Nanobody variants against the bacterial small ribosomal subunit protein bS16

Target sequence: MATVAIRLKRMGTKKKPHNRIIVIDRQRARDGRAIEEVGYYDASKQPPLVKMDVERIRYWVSQGAACSPTVKTLFKRYVAAGAGTAPAA

Starting nanobody, numbered sequentially along the chain: DVQLQESGGGLVQAGGSLRLSCAASGSVSDFWFMGWWRQAPGKEREFVARISDEGKITLADSVKGRFTISIDSAENTLALQMNRLKPEDTAVYYCFAGGWDSYWGQGTQVTVSS

Co-folded model of the target and the binder:
């Protein structure tokens, strides 16, 4: 059982929601302080803007952290395909 | 769909040796890291050893010089050679494979008697 997770934290308003991708200690409350921010997801963009610091995500996985299903999905859909992180989006 | 299965645990006297194995379904090249963690009763799970997809080996300070980690990518098998075992090495040892997907084995008990 991993004690550290990499997941989204919803930010912004109902009209303009966006998400941080954070590293958090599972033993703290769900809304506890993030250890580190490793990216973001802004669905309001066309295409959606997804940024992931893969080097930092890889580091935390080396420490036993687990990515949430949503983080994995965002990577596969937008980062691996080159859609959401292209510089000239 | 990846399953990790540990084997090789058991009871051993202090100073003895054990070799743990972890068989993985799927390709080990699909992960960034494979490794071993352990959890003693009443303690948090702690890192023991890992090997990266580039072949970099990292060992916890408490096991350096005593434990050796290796991988056979043709067999999708991770091994941990544990020498000069001490009672404080007593724990359940878990195989870990990590990347965008992370998997843990069910664990194998290692008990070191004095």
């Amino acid at each position: 059982m991993a004690t550290v997770a990499i997941r989204l934290k919803r930010m912004g308003t109902k009209k303009k929601p966006h998400n941080r991708i954070i590293v958090i200690d599972r033993q703290r409350a769900r809304d506890g302080r993030a250890i580190e921010e490793v990216g973001y997801y802004d669905a309001s963009k066309q295409p959606p803007l997804v940024k992931m610091d893969v080097e930092r995500i890889r580091y935390w996985v080396s420490q036993g952290a687990a990515c949430s299903p949503t983080v994995k999905t965002l990577f596969k859909r937008y980062v691996a395909a080159g859609a959401g992180t292209a510089p000239a989006a | 769909d990846v399953q990790l299965q540990e084997s090789g645990g058991g009871l051993v006297q202090a100073g003895g040796s054990l070799r743990l194995s972890c068989a993985a379904s799927g390709s080990v090249s699909d992960f960034w890291f494979m490794g071993w963690w352990r959890q003693a009763p009443g303690k948090e799970r702690e890192f023991v050893a890992r090997i990266s997809d580039e072949g970099k080996i990292t060992l916890a300070d408490s096991v350096k010089g005593r434990f050796t980690i290796s991988i056979d990518s043709a067999e999708n098998t991770l091994a941990l050679q544990m020498n000069r075992l001490k009672p404080e090495d007593t724990a359940v040892y878990y195989c870990f494979a990590g990347g965008w997907d992370s998997y843990w084995g069910q664990g194998t008990q290692v008990t070191v008697s004095s």

All structures and changes in binding described here were computed, not measured.

The first variant changed the binder's tryptophan 32 to phenylalanine, phenylalanine 33 to tyrosine and glutamate 54 to aspartate. It was predicted to bind far less tightly than the starting design, and had no reliable placement. In CDR1, Trp32 had packed against target Ile57, Arg58 and Val61, and Phe33 against Arg58, Val61 and Ser62, while Glu54 in CDR2 made no steady contact. A smaller ring or an added hydroxyl may have spoiled the fit on this helix.

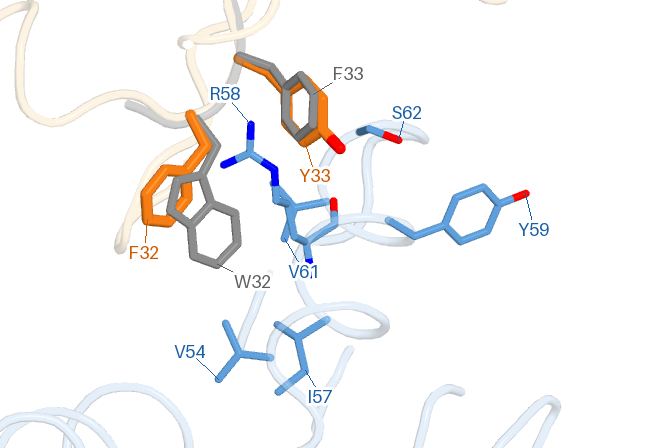
Positions 32 and 33 changed to Phe and Tyr on the earlier pose, near target Ile57, Arg58 and Val61, with old side chains gray, new ones orange and target residues blue. Here and below, any dashes link polar atoms that lie close in one sampled model; the text follows the consensus of the predictions, so the two can differ.

With phenylalanine 33 to tyrosine, glycine 99 to serine and aspartate 101 to isoleucine, the predicted interaction was greatly weakened. In CDR3, Gly99 had grazed target Val61 and Cys67, and Asp101 had formed a salt bridge with target Lys72. Isoleucine cannot pair with a charge, but without a dependable pose the cause stayed open.

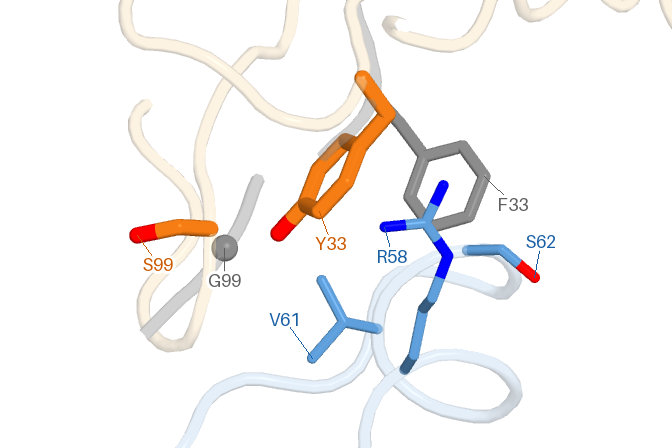
Tyr33 and Ser99 on the earlier pose, near target Arg58, Val61 and Ser62.

Arginine 50 to glutamate, phenylalanine 96 to proline and glycine 99 to serine — predicted call: far worse. No convincing complex emerged. Arg50 in CDR2 had hydrogen-bonded to the backbone of target Ser62, and Phe96 in CDR3 had rested on target Gly64. Glutamate cannot donate that bond, and proline may have distorted the loop's base.

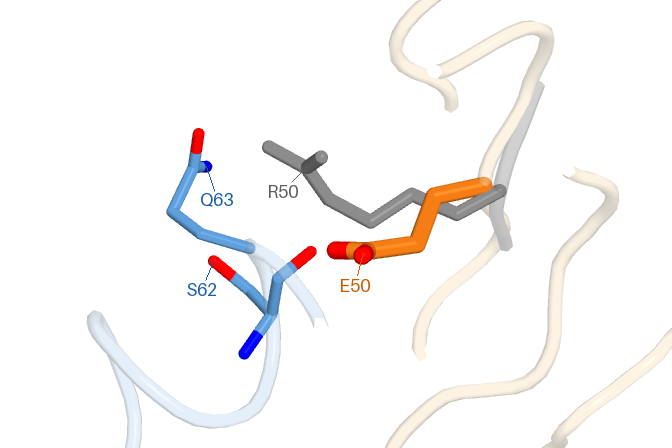
Arg50 changed to Glu on the earlier pose, near target Ser62 and Gln63.

Combining glycine 98 to alanine, glycine 99 to proline and serine 102 to threonine gave a variant expected to bind far less tightly than the running best. Its position was uncertain. These CDR3 residues had only brushed the target around Val61, so lost contacts explained little; proline may have restricted the loop's shape.

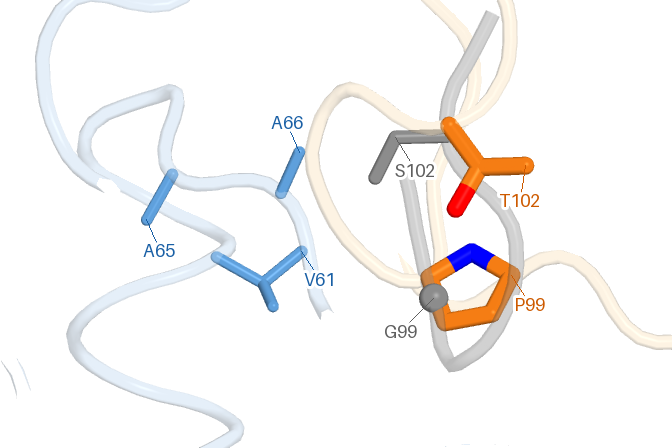
Thr102 and Pro99 on the earlier pose, near target Val61, Ala65 and Ala66.

In the variant with phenylalanine 96 to aspartate, glycine 99 to glutamate and tryptophan 100 to tyrosine, the modelled interaction was much weaker, with no settled pose. Trp100 in CDR3 had lain against target Ile57, Cys67, Lys72 and Phe75. A smaller ring and new acidic groups plausibly suited this largely nonpolar surface poorly.

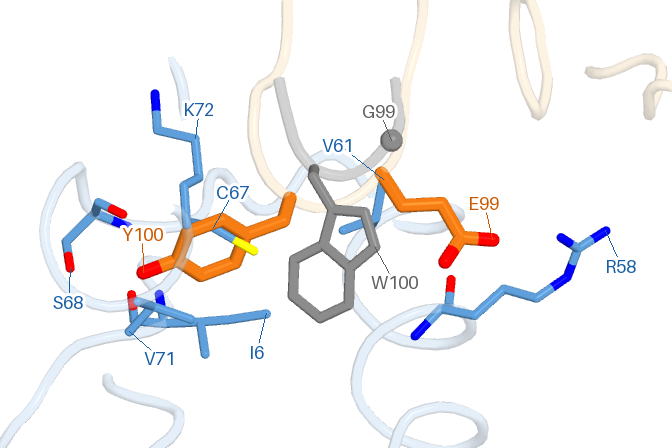
Tyr100 and Glu99 on the earlier pose, near target Val61, Cys67 and Lys72.

Phenylalanine 33 to leucine, arginine 50 to valine and glycine 99 to alanine — computed call: far worse. The binder could not be placed reliably. Leucine lacks the flat face that Phe33 had laid on the target helix, and valine cannot reproduce Arg50's hydrogen bond. Either loss could have mattered.

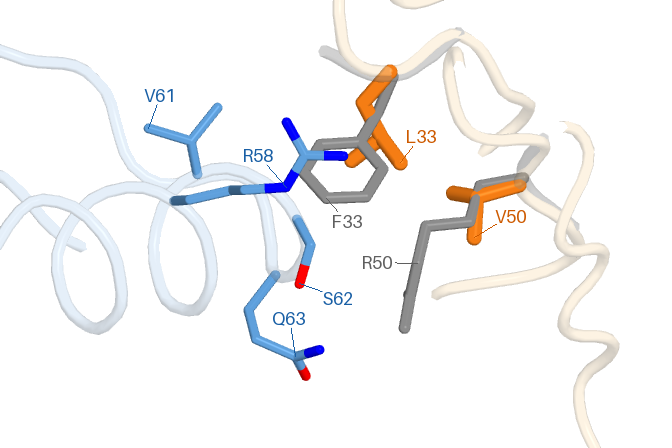
Leu33 and Val50 on the earlier pose, near target Arg58, Val61 and Ser62.

The variant carrying arginine 50 to serine, phenylalanine 96 to lysine and glycine 99 to arginine was predicted to bind much less tightly, and its pose was unresolved. Serine was probably too short to reach target Ser62, and the new positive charges may have been unwelcome near target Arg58 and Lys72.

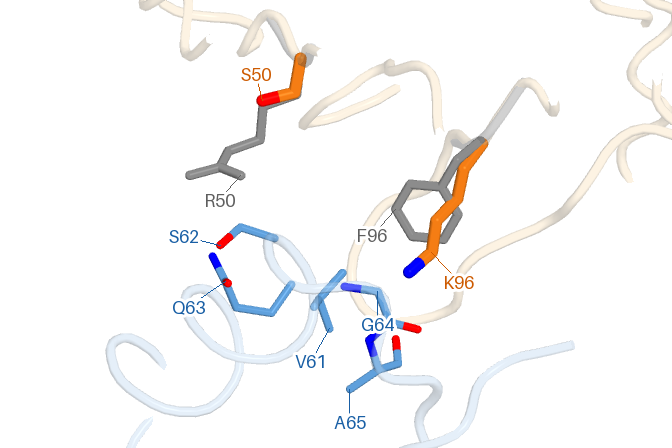
Lys96 and Ser50 on the earlier pose, near target Ser62, Gln63 and Gly64.

With tryptophan 32 to phenylalanine, phenylalanine 33 to tyrosine and lysine 56 to arginine, the predicted interaction weakened sharply and no trustworthy pose appeared. Lys56 in CDR2 had no steady target contact. Suspicion therefore fell on the CDR1 pair shared with the first variant, though not on either member alone.

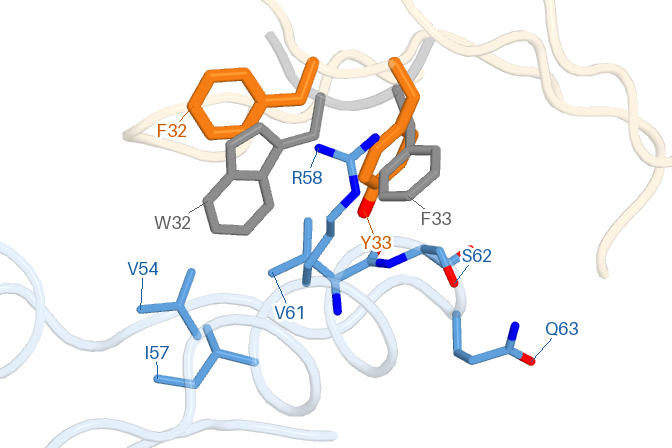
Phe32 and Tyr33 on the earlier pose, near target Ile57, Arg58 and Val61.

Phenylalanine 33 to isoleucine, serine 52 to alanine and tryptophan 100 to isoleucine — predicted call: far worse. The placement was unreliable. Ser52 in CDR2 had only skimmed target Arg58, so the lost rings were likelier causes. Isoleucine is hydrophobic but covers less surface.

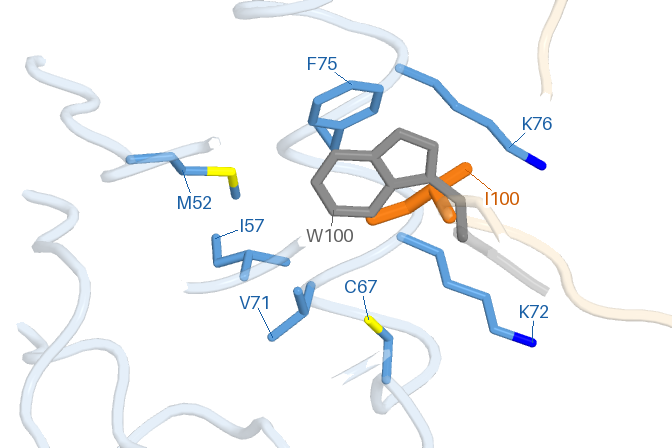
Trp100 changed to Ile, near target Ile57, Cys67, Lys72 and Phe75.

Changing serine 52 to asparagine, glycine 99 to alanine and serine 102 to glycine was expected to loosen binding greatly, and left no clear pose. All these positions had touched the target only lightly, so the contacts did not explain the result.

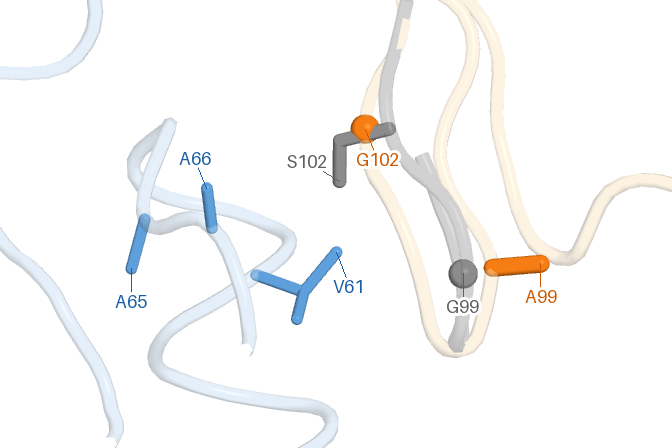
Ala99 and Gly102 on the earlier pose, near target Val61, Ala65 and Ala66.

In the variant with glycine 98 to leucine, glycine 99 to alanine and aspartate 101 to asparagine, the modelled interaction was weakened. The binder sat differently: Leu98 packed against target Val79, Ala99 brushed Phe75, and Asn101, without the salt bridge to Lys72, grazed Arg58. The new nonpolar contact apparently did not make up for leaving the original arrangement.

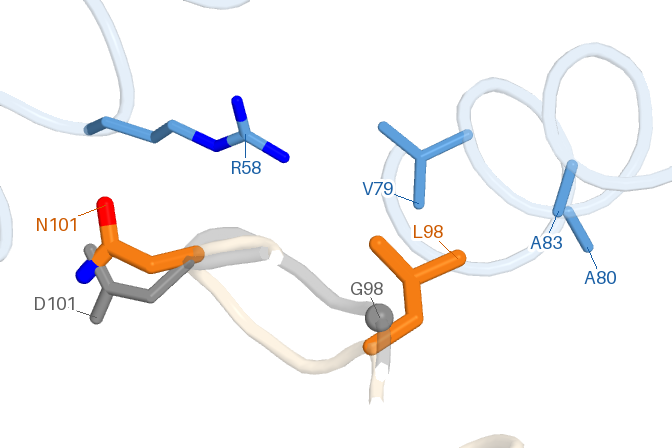
Leu98 and Asn101 near target Arg58 and Val79, with the old binder laid onto the new pose.

Arginine 50 to asparagine, glycine 99 to arginine and aspartate 101 to tyrosine — computed call: far worse. No credible complex formed. The side chains that had bonded to target Ser62 and Lys72 were both replaced, and a positive charge entered CDR3; their effects could not be separated.

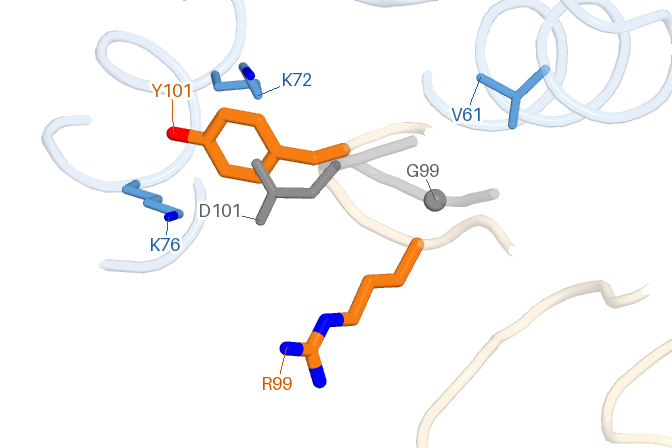
Tyr101 and Arg99 on the earlier pose, near target Val61, Lys72 and Lys76.

The variant with phenylalanine 33 to asparagine, phenylalanine 96 to leucine and tryptophan 100 to methionine was predicted to bind far less tightly, with no firm placement. Each mutation removed a ring that had packed on the target, and neither a small amide nor flexible aliphatic chains seemed adequate substitutes.

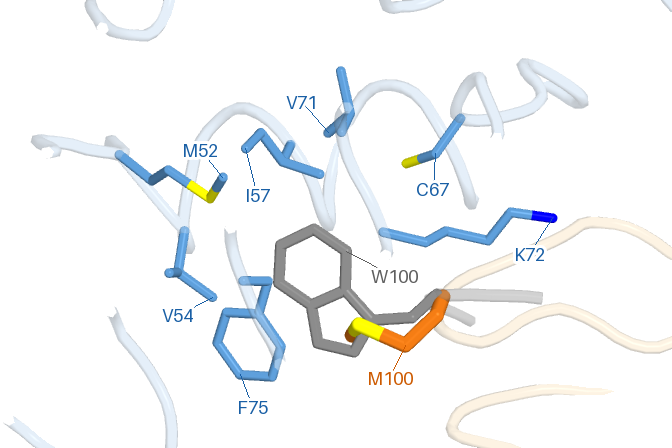
Trp100 changed to Met on the earlier pose, near target Ile57, Cys67 and Phe75.

With phenylalanine 96 to tryptophan, glycine 98 to alanine and aspartate 101 to tryptophan, the predicted interaction was strengthened. Trp101 gave up the salt bridge but packed against target Lys72, Phe75 and Lys76. An indole can lie along lysine's hydrocarbon stem and against another ring, which may have outweighed the lost charge pair. Trp96 rested on target Ser62 instead of Gly64, and Ala98 still only brushed Val61. Binder Trp32 gained target Val54, while framework Arg45 lost target Met1. No single mutation could be credited, and all three were carried into the new running best.

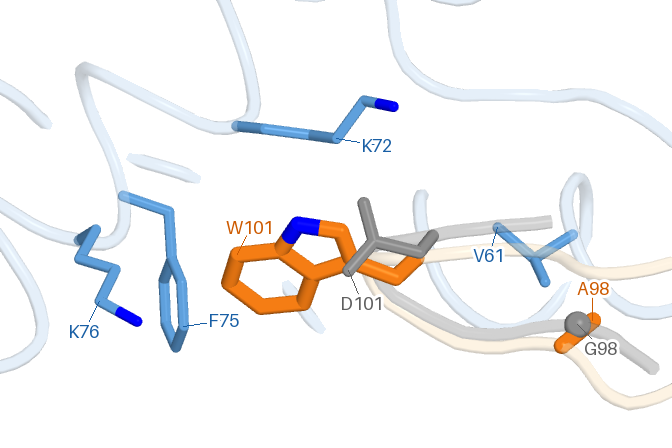
Trp101 and Ala98 near target Val61, Lys72, Phe75 and Lys76.

Serine 52 to leucine, aspartate 53 to tyrosine and serine 102 to lysine — predicted call: far worse than the running best. The pose was indeterminate. Asp53 in CDR2 had formed a salt bridge with target Arg58, and Ser102 had grazed target Ala65. Removing an acid and adding a base may have been unfavorable against this basic target.

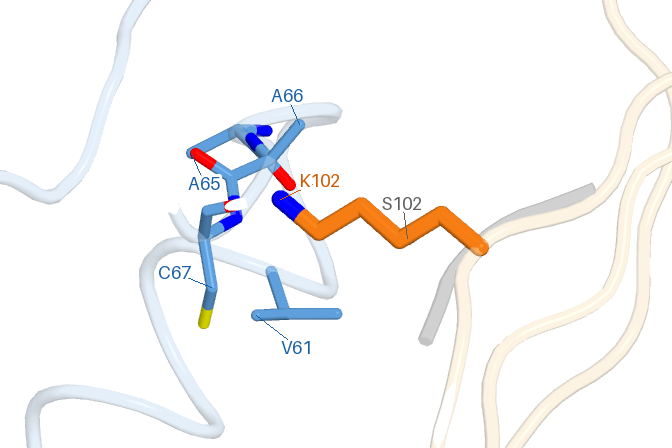
Ser102 changed to Lys on the earlier pose, near target Val61, Ala65 and Ala66.

The variant with serine 52 to threonine, aspartate 53 to glutamate and glycine 99 to tyrosine was expected to bind more tightly than the running best. Thr52 and Glu53 only skimmed target Arg58, but binder Glu54 took over the salt bridge. Tyr99 lost glycine's light touch on target Val61 and made no steady contact. Meanwhile, Trp100 left target Cys67 to Trp101 and reached Val79. The benefit thus appeared indirect, perhaps from the loops settling differently. These mutations were carried forward together.

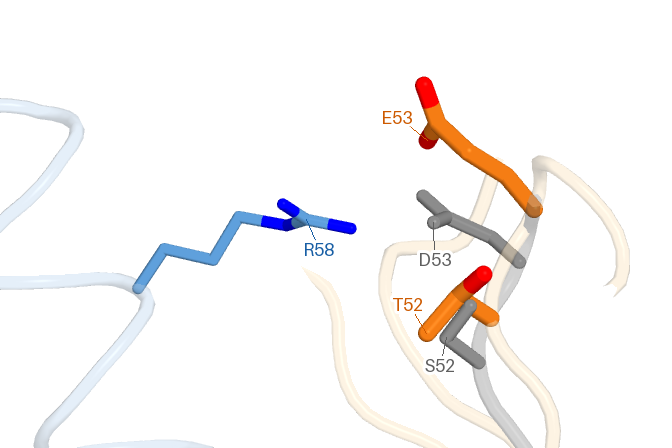
Glu53 and Thr52 near target Arg58.

With phenylalanine 33 to leucine, arginine 50 to lysine and glutamate 53 to glutamine, the modelled interaction was greatly weakened and the placement became unreliable. In the running best, Arg50 only brushed target Ser62 and Gln63, and Glu53 only Arg58. Losing the well-packed Phe33 ring was a plausible cause, though not an isolated one.

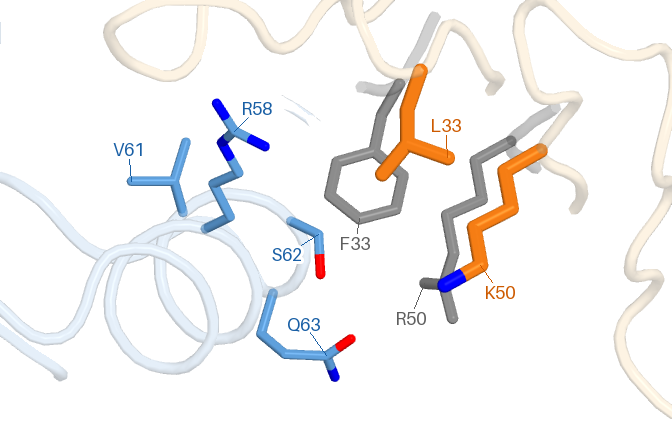
Leu33 and Lys50 near target Arg58, Val61, Ser62 and Gln63.

Tryptophan 32 to phenylalanine, phenylalanine 33 to tyrosine and threonine 52 to serine — computed call: worse. The binder shifted, taking CDR1 off the helix bearing target Arg58 and Val61. Phe32 now met target Lys72, Lys76 and Ala80, Tyr33 met Lys76, Ala80 and Ala81, and Ser52 had no steady contact. The original rings again seemed the better match for that helix.

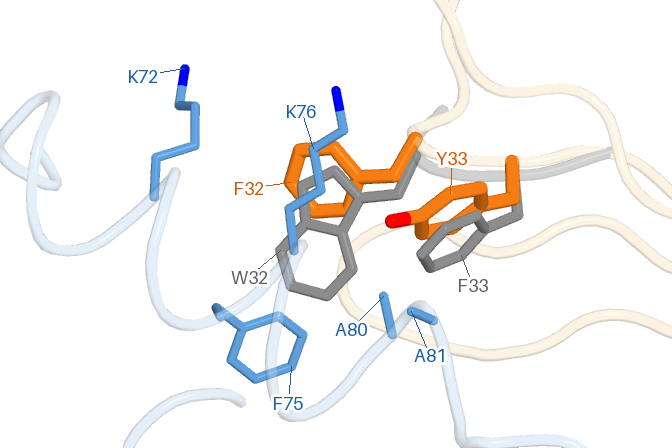
Phe32 and Tyr33 near target Lys72, Lys76 and Ala80, with the old binder laid onto the new pose.

The best design overall carried Thr52, Glu53, Trp96, Ala98, Tyr99 and Trp101. It was predicted to bind better than the start, with moderate confidence in its interface.

Final sequence: DVQLQESGGGLVQAGGSLRLSCAASGSVSDFWFMGWWRQAPGKEREFVARITEEGKITLADSVKGRFTISIDSAENTLALQMNRLKPEDTAVYYCWAAYWWSYWGQGTQVTVSS

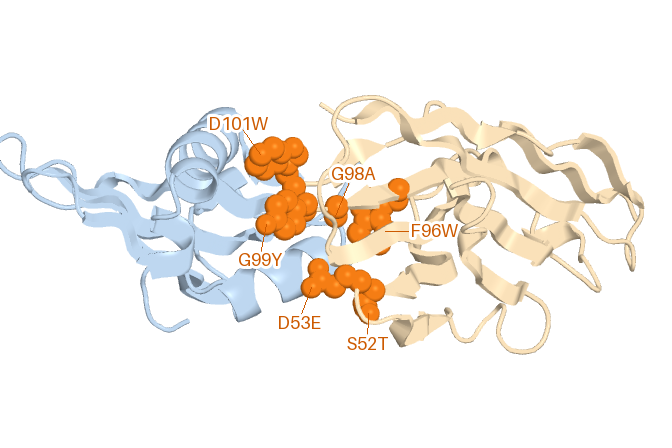
The whole final complex, with the target pale blue, the binder pale orange and side chains that differ from the start as orange spheres.

Against this target, the predictions favored broad aromatic side chains. Binder Trp32 and Phe33 covered the helix from target Val54 to Ser62. Trp100 lay against target Met52, Val54, Ile57, Phe75 and Val79, and Trp101 against Cys67, Lys72, Phe75 and Lys76. Trp96 on target Ser62 and framework Trp37 on Gln63 and Gly64 completed the packing. The favored designs also kept a CDR2 acid, at 53 or 54, paired with target Arg58, whereas the salt bridge to Lys72 could be given up.

The predictions disfavored variants that shrank the rings at 32 or 100, replaced Phe33 or Arg50, or put proline or new charges into CDR3. Position 99 accepted tyrosine, so its other substitutions could not simply be blamed on size. Because mutations always came in groups, these preferences remained inferences about combinations.